The target is a DUF1905 domain-containing protein, and the binder is a nanobody.

Target sequence: MTRDRDFKDLVRTRMAKTGESYAAARAQLTKPSRGETFESGTAEDGSAVYRMYTKLQTPEKGWSGLAIPSDLLGTRARLWLRGTLQGHPFWVAAQPMGDGNHWVTVNRQMRAEMGLAGDEEVEAVFAAAGGPPPLTVPEELEHALESRPDARALFERMSHNHRKEYINWVREAKRPETRSRRAADAMDRIMASGGRTGI

Starting nanobody: QVQLVESGGGLVQAGGSLRLSCAASGFISNNDNTYWYRQAPGKEREWVAAISTSGGTTRYADSVKGRFTISRDNAKNTVYLQMNSLKPEDTAVYYCNVFLYRNGRTIYDYWGQGTQVTVSA

Predicted complex (target, then binder):
């Protein structure tokens, strides 16, 4: 077995994970290592901003994602971060893990959607956020809620996660007709549970 | 209707043991990362322990290493925190947290209601 054959297999594996051309995948795998950097700074509004270049970790077992030095973040508490990972928007919780790091999960599905292979160097640029991403109610669900004031009252009192479940269930349908049907069904589910559960 | 339910808290003397449970249901599965946090009165919520999605990799805060053990029972969709050699500084409300990723880049952050642990001197 030659190194050239083994390297071609790595390129093709990356192509399968990312959808890149052979040439693009090869260019990524031959890129010189930049070395890891972890920096903190201050935005114009006074908020902390972080930049890092680090290896995306994708072990078969354990945590897949990025290790952020806890000292960089200045806390041992969990905190929300928003920004970009390799230019792709992300808004995630950084979880302390007892090894001197906070971890941001970047699991297989996230990597596929971002076009990231495992074990590559990535750039992350992010700031602390006060909480999870704000929810935006899709049009079809808003229309259903407008027609059902009883369900709307319950929906507005539901937890952030339960509202998110309904929102995403409606939004993920590709066809408008399916979105409208799910929105109508959501009203019945909300009333049946008294707003105490998600989908 | 509850997605995460902690149980097993109580009052115990220093040096004693308790076992906490976090039972998950509904949208949450036994393959999701599970975390234990705790919050003492007037303090920020702090991380205690974690068990990974891929099964059985565990991490602990320095303050509990060697005393606490996190584990899971996949058949019951339940995560446990065995707390041994308890100290008064372990007194807190203990929360389980499941942080999961679904359907695109949607992240769900589920918390239980908490269970009180009180360790008397």
């Amino acid at each position: 077995m030659t190194r050239d054959r083994d390297f071609k297999d790595l390129v093709r594996t990356r192509m399968a994970k990312t959808g890149e051309s052979y040439a693009a995948a090869r260019a990524q795998l031959t890129k010189p290592s930049r070395g890891e950097t972890f920096e903190s700074g201050t935005a114009e509004d006074g908020s902390a901003v972080y930049r890092m270049y680090t290896k995306l970790q994708t072990p078969e077992k354990g945590w897949s994602g990025l290790a952020i030095p806890s000292d960089l973040l200045g806390t041992r508490a969990r905190l929300w971060l928003r920004g970009t990972l390799q230019g792709h928007p992300f808004w995630v919780a950084a979880q302390p893990m007892g090894d001197g790091n906070h971890w941001v999960t970047v699991n297989r599905q996230m990597r596929a959607e971002m076009g990231l292979a495992g074990d590559e160097e990535v750039e992350a640029v992010f700031a602390a956020a006060g909480g999870p991403p704000p929810l935006t109610v899709p049009e079809e669900l808003e229309h259903a809620l407008e027609s059902r004031p009883d369900a709307r009252a319950l929906f507005e009192r539901m937890s952030h996660n339960h509202r998110k479940e309904y929102i995403n269930w409606v939004r993920e349908a590709k066809r408008p007709e399916t979105r409208s049907r799910r929105a109508a069904d959501a009203m019945d589910r909300i009333m049946a549970s008294g707003g105490r559960t998600g989908i | 209707q509850v997605q995460l339910v902690e149980s097993g808290g109580g009052l115990v003397q220093a040096g004693g043991s308790l076992r906490l449970s976090c039972a998950a249901s509904g949208f949450i599965s036994n393959n999701d990362n599970t975390y234990w946090y705790r919050q003492a009165p007037g303090k920020e919520r702090e991380w205690v322990a974690a068990i990974s999605t891929s099964g059985g990799t565990t991490r602990y805060a320095d303050s509990v290493k060697g005393r606490f053990t996190i584990s899971r029972d996949n058949a019951k969709n339940t995560v446990y925190l065995q707390m041994n050699s308890l100290k008064p500084e372990d007194t807190a409300v203990y929360y389980c947290n499941v942080f999961l990723y679904r359907n695109g880049r949607t992240i769900y952050d589920y918390w239980g209601q908490g269970t009180q642990v009180t360790v008397s001197a």

The site combined a strand surface around target W80 and Q95, loops carrying W63, R78 and M97, and helical stretches around E113 and E165. Numbering is sequential along each chain, with no antibody scheme applied. All structures and binding effects here were predicted by computer, and none was measured. Each round was built on the best design so far, called the reference, and compared with it.

Round 1 tried A50Y in CDR2, and predicted affinity decreased sharply. The alanine had rested against target W63 and M97, while the tyrosine variant could not be placed with confidence. A large ring probably did not fit where a methyl group had sufficed.

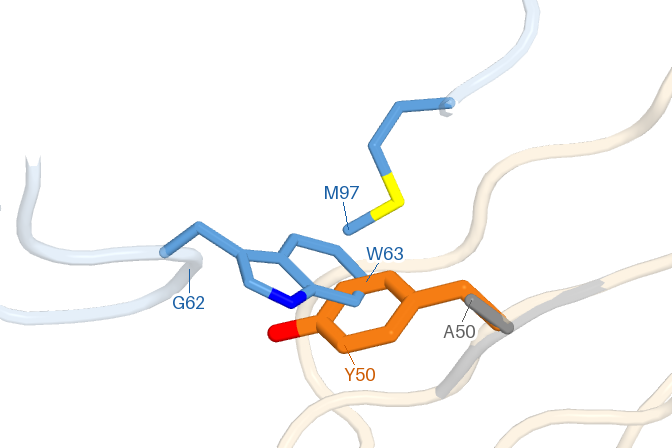
A50Y overlaid on the reference pose near target G62, W63 and M97, with the old side chain gray, the new one orange and target residues blue. Here and below, any dashes link polar atoms that lie close in one sampled model; the discussion ignores those that don't recur across predictions.

Round 2, Y110R in CDR3, ranked far worse. The tyrosine had lain against target N161 and E165 and hydrogen-bonded to E165. Arginine could in principle pair with that glutamate, but no reliable complex emerged, so opposite charge alone seemed a poor substitute.

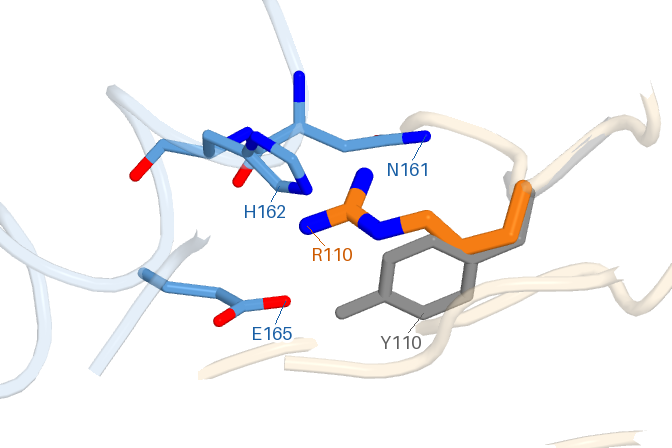
Y110R overlaid on the reference pose, with target N161, H162 and E165.

In round 3, Y110L underperformed badly in silico. Leucine offered nonpolar bulk without the flat ring or the hydroxyl that suited target N161 and E165, and its binding pose was uncertain.

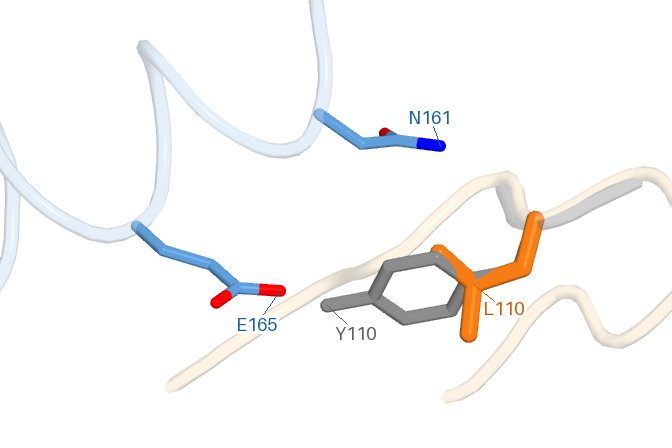
Y110L overlaid on the reference pose beside target N161 and E165.

With Y101R in round 4, the modelled interaction got much weaker. This CDR3 tyrosine had covered target Q109 and M110 and hydrogen-bonded to E113. The variant had no dependable pose. A flexible, charged chain may have been a poor partner for the methionine, even with a glutamate nearby.

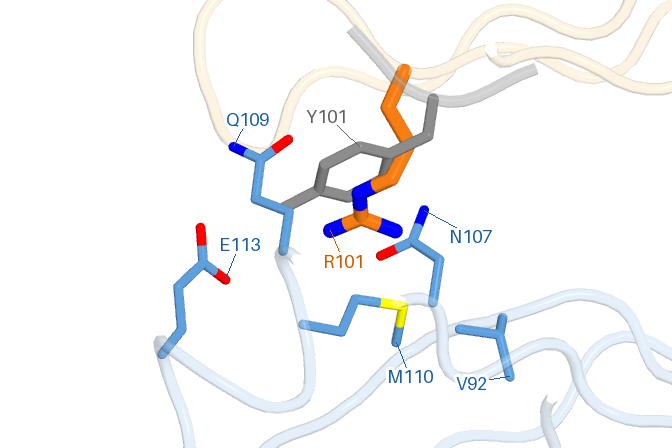
Y101R with target Q109, M110 and E113.

Round 5 tested Y110F, which ranked far worse and gave no trustworthy pose. Phenylalanine kept the ring and lacked only the hydroxyl. Together with the arginine and leucine results, this suggested that this reference needed the whole tyrosine, including its hydrogen bond to target E165.

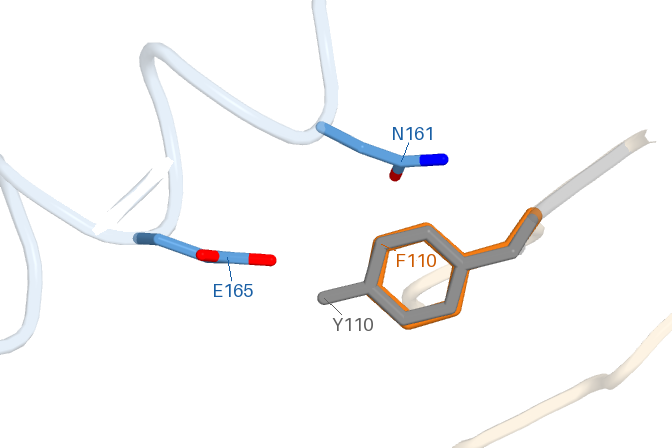
Y110F overlaid on the reference pose next to target N161 and E165.

Y108R, in round 6, decreased predicted affinity steeply. This CDR3 tyrosine had leaned on target K164 and E165 while hydrogen-bonding to N168. Arginine removed the ring and may have brought positive charge too near K164, although the pose was too uncertain to tell.

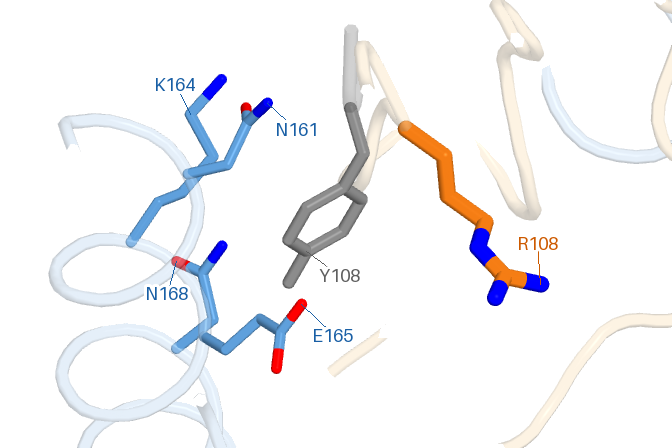
Y108R overlaid on the reference pose, with target N161, K164, E165 and N168.

Round 7 made I107L in CDR3, and the ranking was essentially unchanged. Leucine touched target W80 where isoleucine had touched V92, the backbone hydrogen bond to K164 survived, and binder F99 gained contact with target Q95. Either aliphatic shape apparently served, and the reference kept isoleucine.

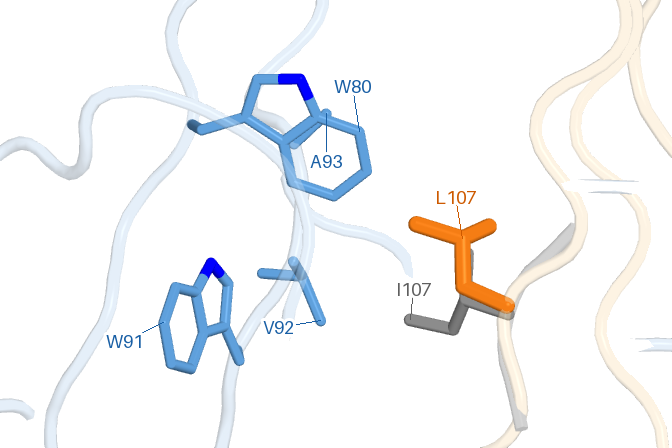
I107L among target W80, W91, V92 and A93.

In round 8, N33T in CDR1 strongly underperformed in silico. The asparagine had sat against target W63, and the threonine variant found no convincing pose. Branching next to the backbone may have disturbed the loop, but the contacts did not settle the cause.

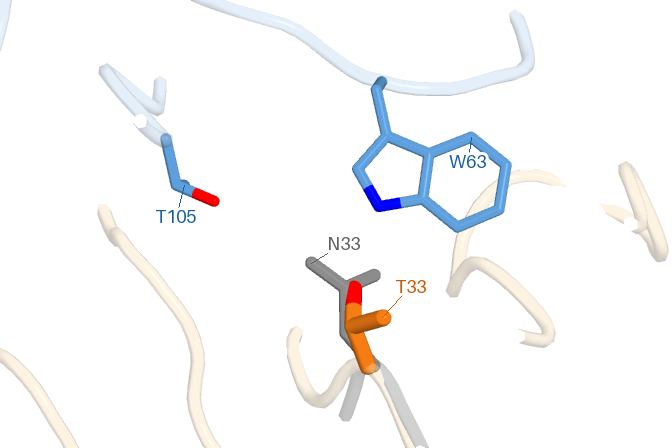
N33T overlaid on the reference pose near target W63 and T105.

Round 9 brought Y108H, and the modelled interaction got far weaker, with no reliable pose. Histidine is aromatic but shorter and more polar than tyrosine. It plausibly could not both cover target K164 and E165 and reach N168.

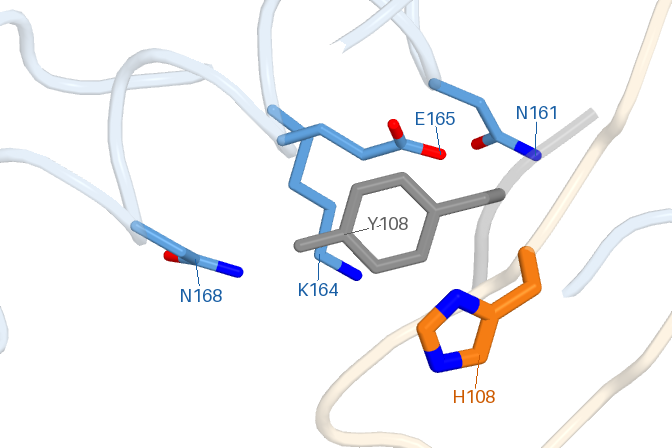
Y108H with target N161, K164, E165 and N168.

Round 10 tried R105W in CDR3, and predicted affinity increased. The arginine had formed a salt bridge with target E113 and a hydrogen bond to the P89 backbone. Tryptophan instead settled against target F90, M110 and M114, and binder Y101 picked up contact with target T105. Burying a broad ring probably repaid the lost polar bonds, since exposed salt bridges compete with water. R105W entered the reference.

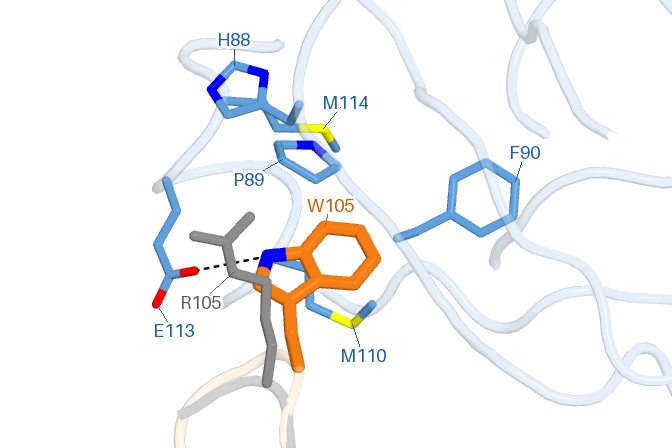
R105W with target P89, F90, M110, E113 and M114.

Y35S, the CDR1 edit of round 11, ranked far worse. The tyrosine had pressed against target Q95 and M97, and the serine variant could not be confidently positioned. Serine kept a hydroxyl but likely left a gap where the ring had been.

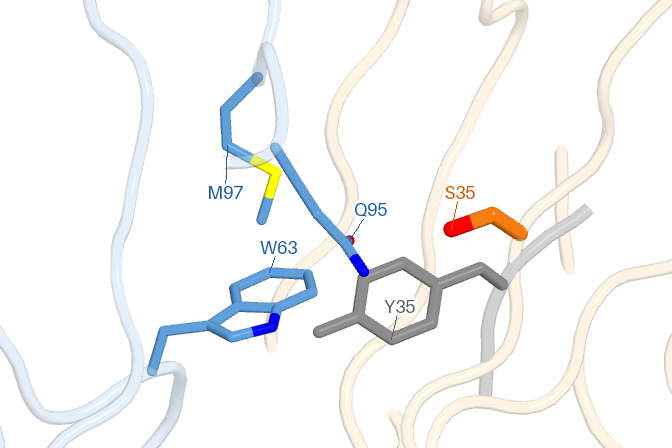
Y35S near target W63, Q95 and M97.

In round 12, T106G in CDR3 outperformed the reference in silico. The threonine had by then only grazed target N168, and glycine only brushed K164, so the larger changes lay elsewhere. Binder Y101 regained its contact with target Q109 and its hydrogen bond to E113, while leaving target T105. In CDR2, S52 gained contact with target G62, T57 lost its hydrogen bond to that residue's backbone, and R59 lost contact with target M97. Glycine's backbone freedom may have let CDR3 seat itself better, and the edit was carried forward.

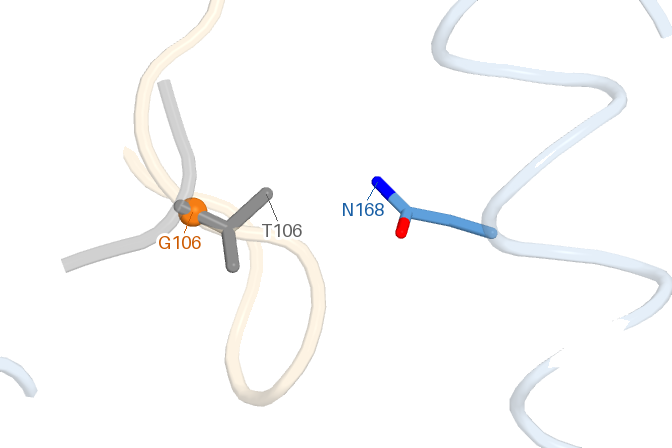
T106G beside target N168.

Round 13 tested N97D in CDR3, and predicted affinity decreased greatly. The asparagine had only lightly touched target R78 and Q95, whereas aspartate formed a salt bridge with R78 and a hydrogen bond to Q95. Those contacts did not explain the result. Possibly a second carboxylate near R78, already paired with binder D109, cost more to bury than it returned.

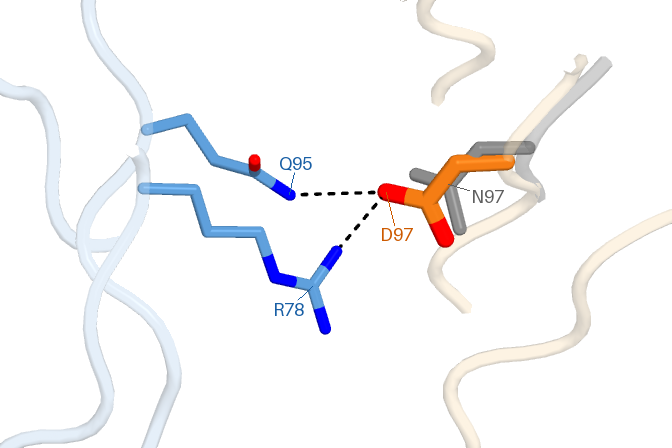
N97D with target R78 and Q95.

With D109N in round 14, the modelled interaction got much weaker and the pose became uncertain. This CDR3 aspartate had formed a salt bridge with target R78, touched W80 and hydrogen-bonded through its backbone to N161. Asparagine is nearly the same size, which pointed to the negative charge as the important feature.

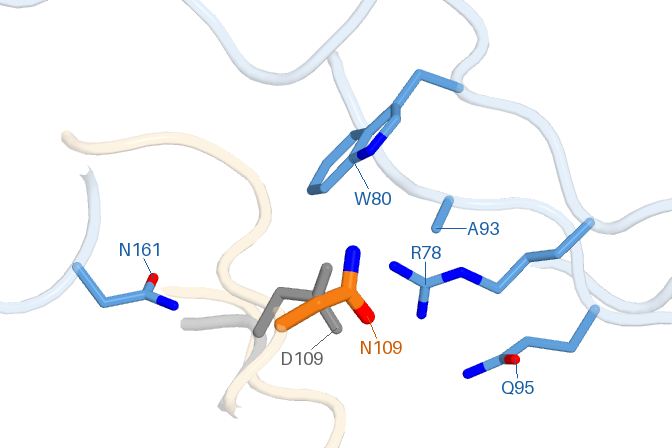
D109N overlaid on the reference pose, with target R78, W80 and N161.

Round 15, F99L in CDR3, ranked better. Phenylalanine had contacted target W80, V92 and A93, and leucine retained W80 and A93. Binder I107 also lost contact with V92, and binder Y110 lost its hydrogen bond to target E165, so that bond was evidently dispensable in this background. The contacts gave no clear reason for the gain, though a smaller side chain may have eased crowding against the strands. F99L joined the reference.

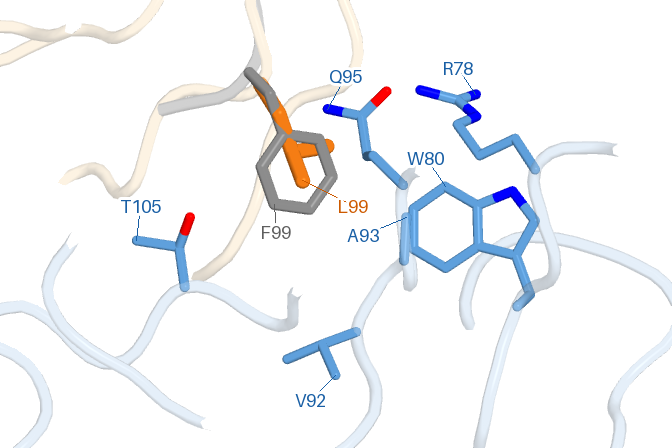
F99L with target W80, V92 and A93.

In round 16, Y108N underperformed in silico. Tyrosine had covered target N161, K164 and E165 and hydrogen-bonded to N168, but asparagine just skimmed N161 and K164. Binder R102 lost contact with target E165, and the backbone hydrogen bond of binder W105 shifted from target N168 to K164. As with arginine and histidine, the missing tyrosine ring and its reach seemed the likely cause.

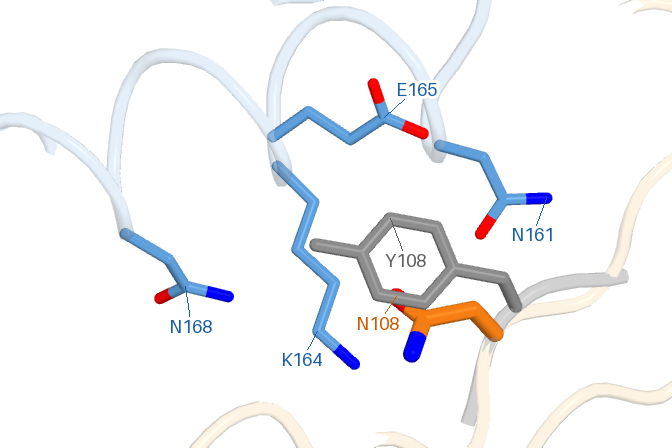
Y108N with target N161, K164, E165 and N168.

Round 17 made D32N in CDR1, and predicted affinity decreased. Neither side chain had a lasting contact with the target, yet binder N97 lost its hydrogen bond to target R78. The effect was presumably indirect, perhaps through loop shape or overall charge.

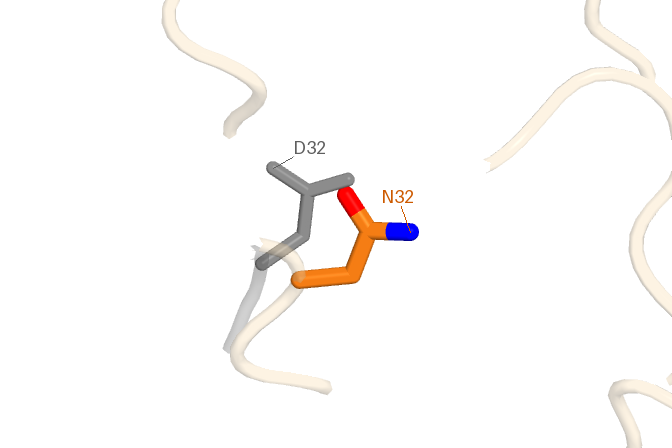
Close-up of D32N, with no target residue near enough to draw.

The best design overall was the one from round 15, carrying F99L+R105W+T106G. It ranked far better than the start and had a confidently predicted interface.

Final sequence: QVQLVESGGGLVQAGGSLRLSCAASGFISNNDNTYWYRQAPGKEREWVAAISTSGGTTRYADSVKGRFTISRDNAKNTVYLQMNSLKPEDTAVYYCNVLLYRNGWGIYDYWGQGTQVTVSA

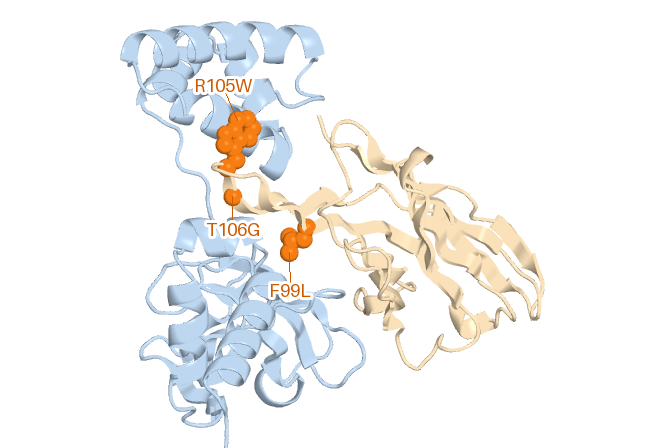
The final complex, with the target pale blue, the binder pale orange and side chains that differ from the start as orange spheres.

In this complex, binder W105 no longer occupied its round 10 location. It lay against target E165, N168, W169 and E172, hydrogen-bonding to E172 and, through its backbone, to N168. The tryptophan's benefit therefore could not be tied to one pocket.

For this target, the predictions favored an interface led by CDR3. They favored binder tyrosines at 101 against target M110 and E113, at 108 against K164, E165 and N168, and at 110 against N161. Target R78 was best served by aspartate at binder 109 with neutral asparagine at 97. Beside target W80, leucine suited binder 99, and either isoleucine or leucine suited 107. The loop did best with a large aromatic at 105 followed by a flexible glycine. Around target W63, Q95 and M97, the preferred binder residues were a small alanine at 50, asparagine at 33 and tyrosine at 35. The edits to avoid were those that added bulk at 50, put threonine at 33, replaced the interface tyrosines, charged 97, or neutralized D109 or D32.